The target is a leucine rich repeat protein, and the binder is a nanobody of 115 residues. The site spans several target helices and their adjoining loops, where leucines and a tryptophan lie among acidic side chains.

Target sequence: MIPTDLYRYSPEQRQALADDPTTSPALLRQLAGDSLTWIKVSVASNPSTPEDVLCDLAHTGDTLLRLMIAENPSTPSDLLDELSLTDDPDILFALLTHPHTSDSLARSLGKRLHHIEQARG

Starting nanobody: QVQLQESGGGLVQPGGSLRLSCAASGSGIRIYFWGWYRQPPGKQREWVATIEENGKINYADSVKGRFAISRDNAKNTVYLQMNDLKPEDTAVYYCNALAARRESWGQGTQVTVSS

Co-folded model of the target and the binder:
């Protein structure tokens, strides 16, 4: 597929493409490299985003992107395990309720969230 | 639920300045980013600027160098300093925020740039 010239699109148009679950995997991969974090958030939340793109976005280290990926029901369990290497309570809570979170991770998350809430209290 | 309230709009001559404020009300709210948008007369709403939790700032090309976004985390308030205003900046300006994993919008404040 020939890469799309995304610079021709307004930020609003690029976000609409990133939000659309019918947008092609190739275009979603392109949008994952956008300079605007909000567009990357839409890609991270899109149920059609390929697993390798989700992994690439998570490896940027951006907390909001990692949170959106932790909430994306398509995120594979291996990536959820990697995301759990944080003490961010929003991310840990998203992981606890995720359908692909393993039983062993879910038990660990419950204890870790309890300790984090007490330390912040 | 986060409630947002804009202020600071008004009538200004070309070349003038205005400072918009937007305060979020609600307790214990984590704000992942703030945004400013505007809707010119008869046009669709367009993005103006964002500031993220980590401090990253982006501007639309049309306002870069003239507008400055900033925030005060202690007051849960975002600002838009608008300098060198032009008639094409006339619009209703809206703030938004992503808080509690949900986007919230203010009611809007009118900015009119006219001689």
């Amino acid at each position: 597929m020939i890469p799309t010239d995304l610079y021709r699109y307004s930020p609003e148009q690029r976000q609409a493409l990133a939000d659309d679950p019918t947008t092609s995997p190739a275009l979603l991969r392109q949008l994952a490299g956008d300079s605007l974090t909000w567009i990357k958030v839409s890609v991270a939340s899109n149920p059609s985003t390929p697993e390798d793109v989700l992994c690439d976005l998570a490896h940027t280290g951006d907390t909001l992107l990692r949170l959106m990926i932790a909430e994306n029901p398509s995120t594979p369990s291996d990536l959820l395990d990697e995301l759990s290497l944080t003490d961010d309570p929003d991310i840990l809570f998203a992981l606890l309720t995720h359908p692909h979170t393993s039983d062993s991770l879910a038990r660990s998350l419950g204890k870790r969230l309890h300790h984090i809430e007490q330390a912040r209290g | 639920q986060v409630q947002l309230q804009e202020s600071g709009g008004g009538l200004v001559q070309p070349g003038g300045s205005l400072r918009l404020s937007c305060a979020a009300s609600g307790s214990g709210i984590r704000i992942y980013f703030w945004g400013w948008y505007r809707q010119p007369p008869g046009k669709q709403r367009e993005w103006v600027a964002t500031i993220e939790e980590n401090g990253k700032i982006n501007y639309a090309d049309s306002v870069k160098g003239r507008f400055a976004i900033s925030r005060d985390n202690a007051k849960n308030t975002v600002y838009l300093q608008m300098n060198d205003l032009k008639p094409e900046d006339t619009a209703v300006y809206y703030c938004n925020a992503l808080a509690a994993r949900r986007e919230s919008w203010g009611q809007g404040t009118q900015v009119t740039v006219s001689s």

All structures and binding outcomes here come from computational prediction, and none has been measured. Residues are numbered sequentially along each chain, without an antibody numbering scheme. Each step mutates the best design so far, called the incumbent.

Step 1. What happens with glycine in place of Phe33 and glutamine in place of Glu103? Phe33, in the nanobody's CDR1 loop, rests against target Leu64, while Glu103 in CDR3 has no steady partner on the target.

Result: Predicted binding is far weaker, and no reliable pose emerges, so both mutations are dropped. Glycine may leave a hydrophobic gap and loosen the loop, but either change could be responsible.

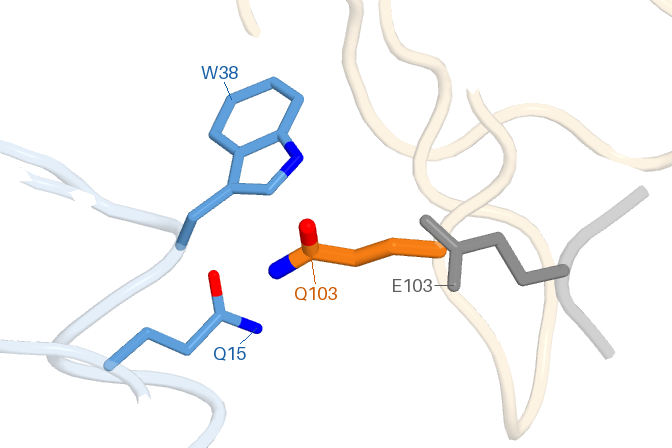
Glutamine in place of Glu103 near target Gln15 and Trp38, with the old side chain gray, the new one orange and target residues blue. Only one of the repeated predictions is pictured each time, with dashes for its possible hydrogen bonds; the text follows the consensus of the predictions, so the two can differ.

Step 2. What about valine in place of Tyr32? This CDR1 tyrosine lies against target Leu64 and Leu67 and hydrogen bonds to target Asp90.

Result: The mutation is predicted to destabilize the complex severely, leaving the nanobody's position uncertain. Valine is hydrophobic but short and has no hydroxyl, so it probably cannot serve both the leucines and the aspartate.

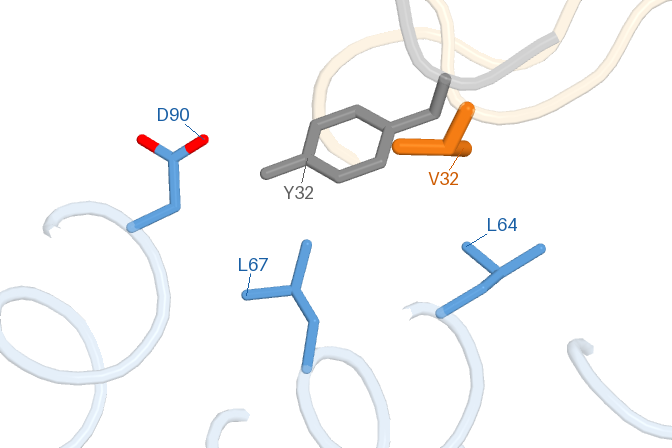
Valine in place of Tyr32, with target Leu64, Leu67 and Asp90.

Step 3. How does the nanobody fare with asparagine in place of both Tyr32 and Leu98? The tyrosine touches target Leu64, Leu67 and Asp90, and Leu98 reaches the same Leu64 from CDR3.

Result: It is expected to be a much weaker binder, with no dependable pose. Small polar amides are likely poor company for the target's leucines, though this step cannot divide the loss between the mutations.

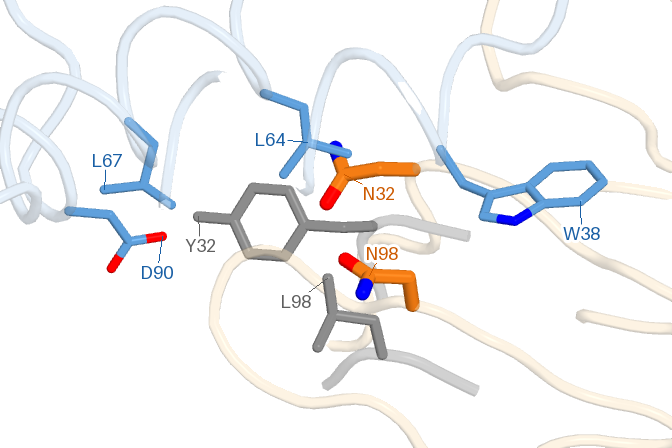
Asparagine in place of Tyr32 and Leu98, with target Trp38, Leu64, Leu67 and Asp90.

Step 4. What does isoleucine in place of Glu103 do? This CDR3 glutamate makes no lasting contact with the target.

Result: The design is predicted to bind worse. Isoleucine finds no steady partner either, and the nanobody's Arg101 loses touch with target Leu67. The effect may be indirect, through the shape of CDR3.

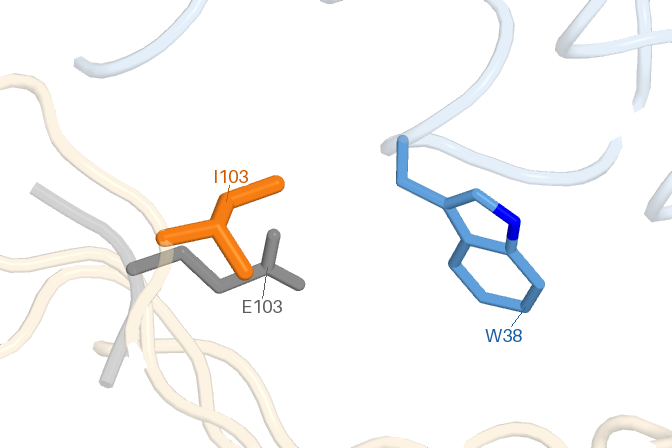
Isoleucine in place of Glu103, with target Trp38.

Step 5. What follows from lysine in place of Arg30 and isoleucine in place of Asn58? Arg30 in CDR1 forms salt bridges with target Asp88 and Asp90, and Asn58 in CDR2 leans on target Leu36.

Result: Predicted binding is much weaker, and no convincing arrangement appears. Lysine keeps the charge but lacks arginine's broad hydrogen bonding group, which may matter between neighboring aspartates. The isoleucine could equally be at fault.

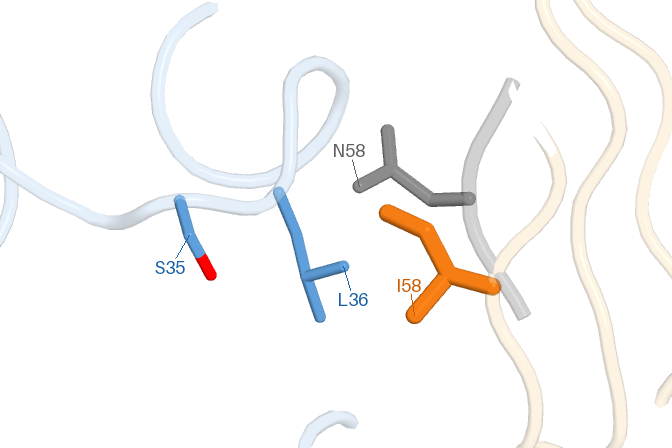
Isoleucine in place of Asn58, with target Ser35 and Leu36.

Step 6. What about histidine in place of Tyr32 with tyrosine in place of Leu98? Both original residues touch target Leu64, and Tyr32 also meets target Leu67 and Asp90.

Result: The pair is predicted to destabilize the complex. His32 keeps target Leu67 and the hydrogen bond to Asp90, while Tyr98 meets target Leu67 and Met68 and hydrogen bonds to Glu71. Neither touches Leu64, however, and the nanobody's Trp47 and Arg101 lose target Pro11 and Leu67, respectively. The lost packing may outweigh the new bond.

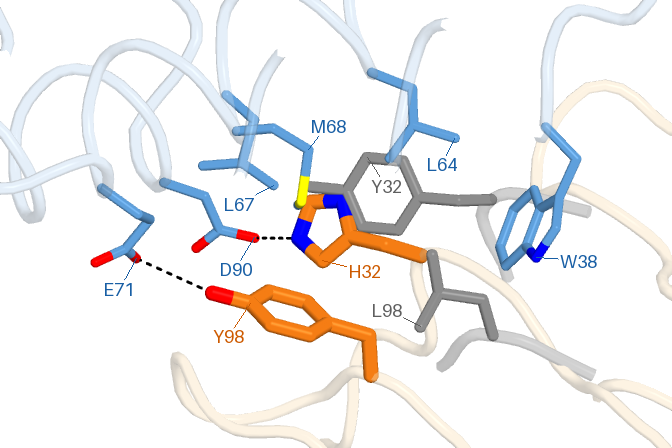
Histidine in place of Tyr32 and tyrosine in place of Leu98, with target Leu64, Leu67, Met68, Glu71 and Asp90.

Step 7. What comes of asparagine in place of Arg30 and tyrosine in place of Glu103? The arginine pairs with target Asp88 and Asp90, whereas the glutamate has no regular contact.

Result: This variant is predicted to bind far worse and cannot be placed with confidence. Removing a positive charge beside the aspartates is a plausible cost, but step 4 shows that changing position 103 can hurt by itself.

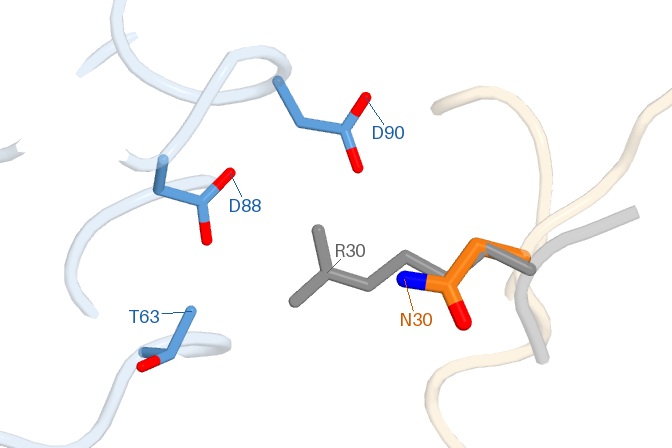
Asparagine in place of Arg30, with target Thr63, Asp88 and Asp90.

Step 8. What happens in CDR2 with aspartate in place of both Glu52 and Asn58? Glu52 touches and hydrogen bonds to target Thr37, close to the like charge of target Asp62. Asn58 contacts target Leu36.

Result: Predicted binding is stronger, and this design replaces the starting nanobody as the incumbent. Asp52 gives up Thr37 and stays near Asp62, while Asp58 keeps Leu36. The nanobody's Phe33 gains target Thr37, and its Ala100 gains target Asp90 as its Arg30 loses that salt bridge. Its Arg101 leaves target Leu67 and trades a salt bridge with target Glu71 for a backbone hydrogen bond. The interface seems to resettle, and neither mutation can take sole credit.

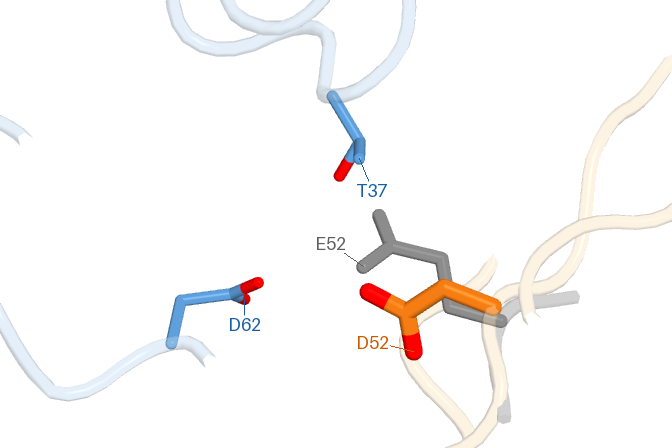
Aspartate in place of Glu52, with target Thr37 and Asp62.

Step 9. How does the new incumbent respond to leucine in place of Glu103? The glutamate still lacks a steady target contact.

Result: A far weaker binder is expected. Leucine also makes no stable contact. The nanobody's Arg101 regains its salt bridge with target Glu71, but its Phe33 loses target Thr37 and Trp38, and its Leu98 loses target Met68. Position 103 again appears to act from a distance, by a route the contacts do not reveal.

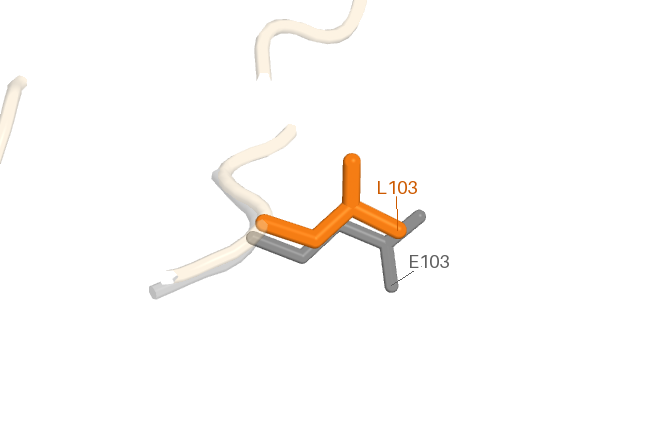
Leucine in place of Glu103, with no target residue close enough to show.

Step 10. What is the effect of glycine in place of Arg101? This CDR3 arginine touches target Glu71 and Ala94, hydrogen bonds to target Thr97 and the Ala94 backbone, and uses its own backbone to bond with Glu71.

Result: Predicted binding is essentially unchanged, and the incumbent keeps its arginine. Glycine retains only the backbone bond to Glu71, suggesting that the long side chain adds little overall despite its contacts.

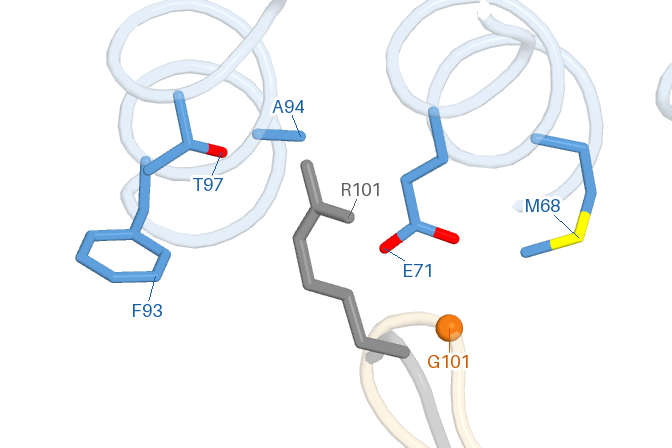
Glycine in place of Arg101, with target Met68, Glu71, Phe93, Ala94 and Thr97.

Step 11. What about isoleucine in place of Thr50 and glutamine in place of Asp52? Within CDR2, Thr50 sits against target Trp38, and Asp52 lies near target Asp62.

Result: Together they are predicted to destabilize the complex greatly, and no trustworthy pose remains. Glutamine should ease the charge repulsion, so the added bulk at one or both positions may be the problem.

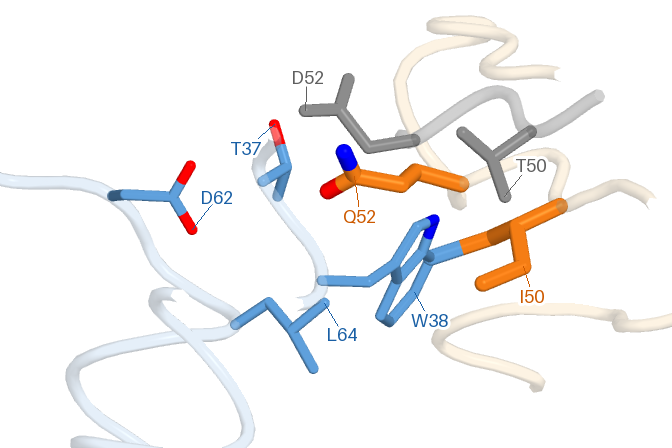
Isoleucine in place of Thr50 and glutamine in place of Asp52, with target Thr37, Trp38, Asp62 and Leu64.

Step 12. What do isoleucine in place of Tyr32 and arginine in place of Lys56 bring? Tyr32 contacts target Leu64, Leu67 and Asp90, and Lys56 in CDR2 hydrogen bonds to the backbone of target Ser35.

Result: The nanobody is predicted to bind much worse, without a settled position on the target. Losing the tyrosine's ring and hydroxyl could be enough, as with valine, although the arginine's share is unknown.

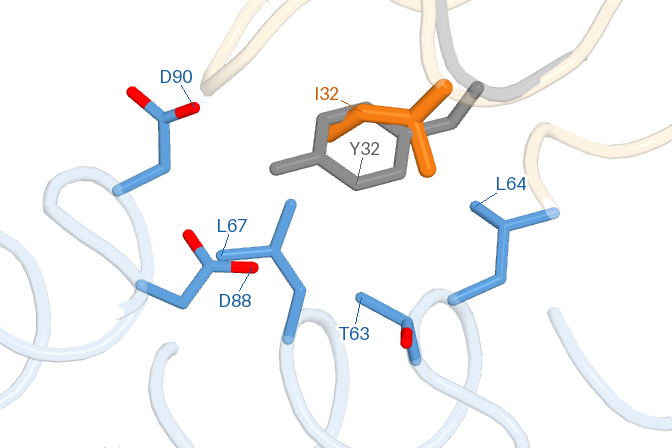
Isoleucine in place of Tyr32, with target Thr63, Leu64, Leu67, Asp88 and Asp90.

Step 13. What happens with glycine in place of Tyr32 alone? The ring lies across target Leu64, Leu67 and Asp90, with a hydrogen bond to that aspartate.

Result: Predicted binding is far weaker. Gly32 only grazes Leu64, and the nanobody's Phe33, Ala100 and Arg101 lose the contacts gained in step 8, though its Arg30 recovers the salt bridge to Asp90. The tyrosine probably helps seat the surrounding interface.

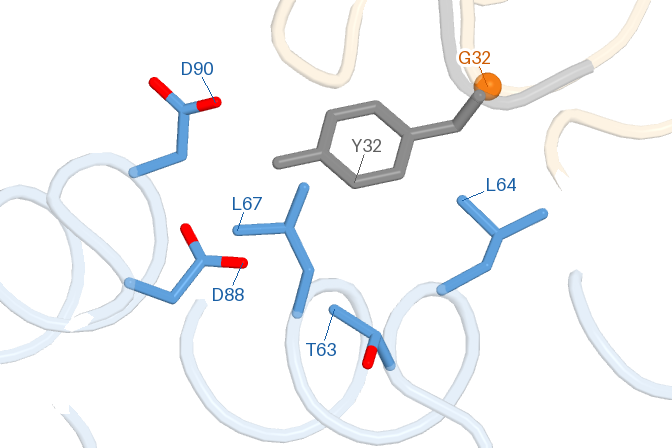
Glycine in place of Tyr32, with target Thr63, Leu64, Leu67, Asp88 and Asp90.

Step 14. How does isoleucine in place of Phe33 fare? In the incumbent, this ring nestles against target Thr37, Trp38 and Leu64.

Result: The design is predicted to bind about as well, and the mutation is not kept. Ile33 holds Trp38 and Leu64 but not Thr37, while the nanobody's Leu98 and Arg101 lose target Met68 and Thr97, respectively. An aromatic ring seems optional here if hydrophobic bulk remains.

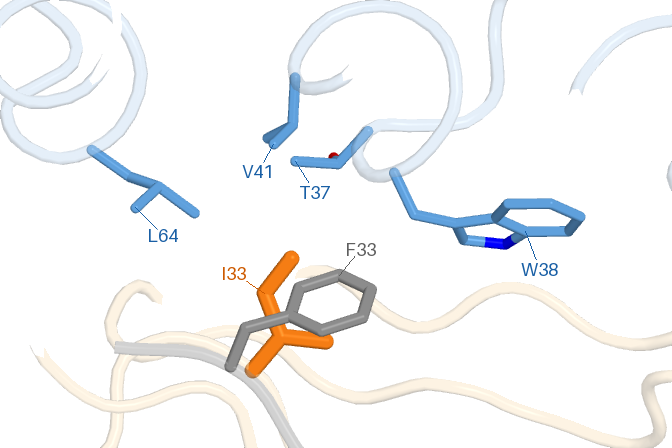
Isoleucine in place of Phe33, with target Thr37, Trp38, Val41 and Leu64.

Step 15. What does isoleucine in place of Leu98 change? This CDR3 leucine touches target Leu64 and Met68.

Result: The mutation is predicted to stabilize the complex and joins the incumbent. Ile98 keeps only Met68, but the nanobody's Tyr32 gains target Thr63, and its framework Tyr37 meets target Trp38. Its Arg101 stops resting against target Glu71. Moving the side chain's branch nearer the backbone may let neighboring residues fit more closely.

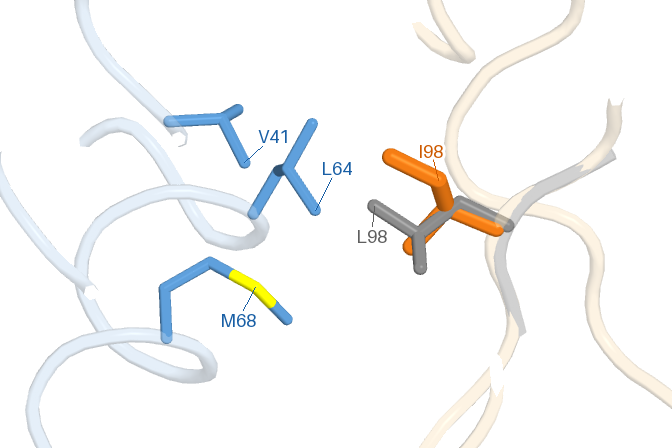
Isoleucine in place of Leu98, with target Val41, Leu64 and Met68.

Step 16. What about leucine in place of Phe33? The phenylalanine still contacts target Thr37, Trp38 and Leu64.

Result: This is expected to be a stronger binder, and it becomes the incumbent. Leu33 keeps the same partners. The nanobody's Lys56 gains a hydrogen bond to target Thr37, and its Asp58 bonds to that residue's backbone, while its Tyr32 loses target Thr63. Leucine's shape may let CDR2 settle closer while preserving the Thr37 contact that isoleucine lost.

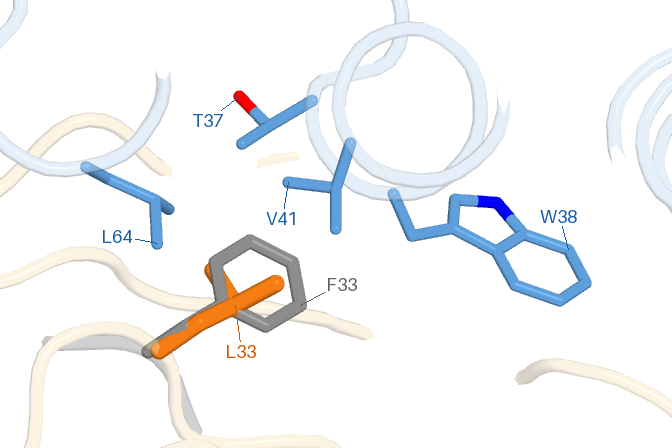
Leucine in place of Phe33, with target Thr37, Trp38, Val41 and Leu64.

Step 17. What follows from histidine in place of Ala100? This small CDR3 residue sits against target Asp90.

Result: Much weaker binding is predicted. His100 has no steady partner, and the nanobody's Leu33, Tyr37 and Glu46 lose target Thr37, Trp38 and Glu12, respectively. Its Ile98 gains target Leu64, and its Arg101 gains target Leu67 and Glu71. The larger ring probably cannot fit where alanine does and shifts the nanobody.

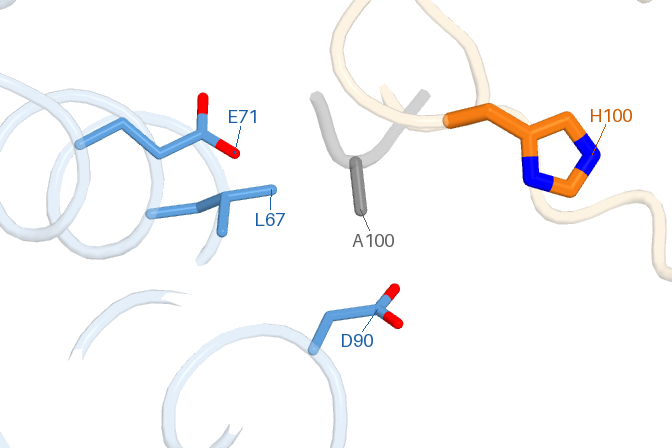
Histidine in place of Ala100, with target Leu67, Glu71 and Asp90.

Step 18. What is the effect of histidine in place of Asp52? This CDR2 aspartate remains close to the negative charge of target Asp62.

Result: Predicted binding stays about level, so the incumbent stands. His52 touches target Asp62 and Leu64 and hydrogen bonds to the aspartate, but the nanobody's Lys56 loses its bond to target Thr37. The gains and the loss may cancel.

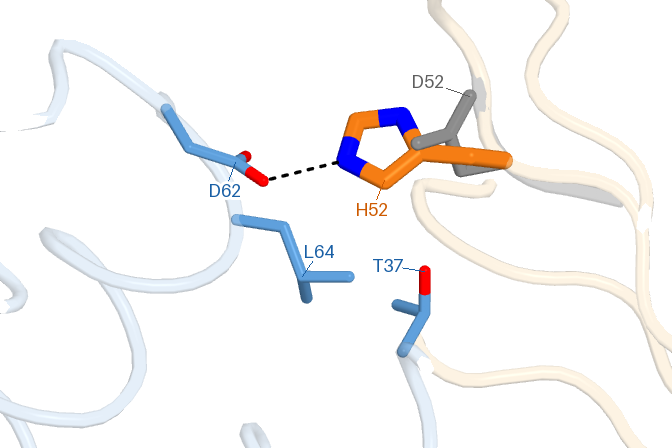
Histidine in place of Asp52, with target Thr37, Asp62 and Leu64.

The best design overall is the incumbent from step 16. It carries leucine in place of Phe33, aspartate in place of both Glu52 and Asn58, and isoleucine in place of Leu98. It is predicted to bind far better than the starting nanobody, with a confidently modelled interface.

Final nanobody: QVQLQESGGGLVQPGGSLRLSCAASGSGIRIYLWGWYRQPPGKQREWVATIDENGKIDYADSVKGRFAISRDNAKNTVYLQMNDLKPEDTAVYYCNAIAARRESWGQGTQVTVSS

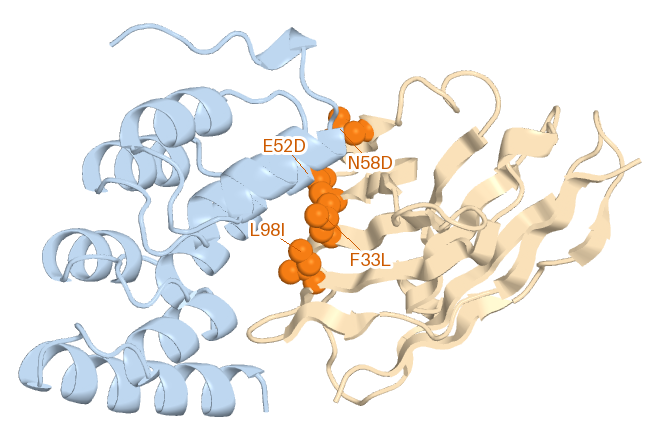
The whole final complex, with the target pale blue, the nanobody pale orange and the side chains that differ from the start as orange spheres.

The predictions favor a binder that covers the target's Trp38, Leu64, Leu67 and Met68 with well-fitted hydrophobic side chains. Tyrosine at binder position 32 is the clearest preference, pairing a ring for the leucines with a hydrogen bond to target Asp90. Position 33 does best with leucine and position 98 with isoleucine, while the framework's Tyr37 and Trp47 help cover target Trp38.

Around that core, the favored design has Arg30 paired with target Asp88, Lys56 and Asp58 hydrogen bonding around target Ser35 and Thr37, and a small alanine at position 100. The aspartates at binder positions 52 and 58 are supported as a pair, though histidine serves about equally at 52. The side chain of binder Arg101 appears dispensable.

The predictions argue against replacing the binder's Tyr32, putting a bulky histidine at position 100, or exchanging Glu103 for a hydrophobic residue, even though it has no steady target contact. Glycine at 33, asparagine or tyrosine at 98, glutamine at 52, isoleucine at 58, and the changes tried at 30, 50 and 56 also call for caution, although each appears only alongside another mutation.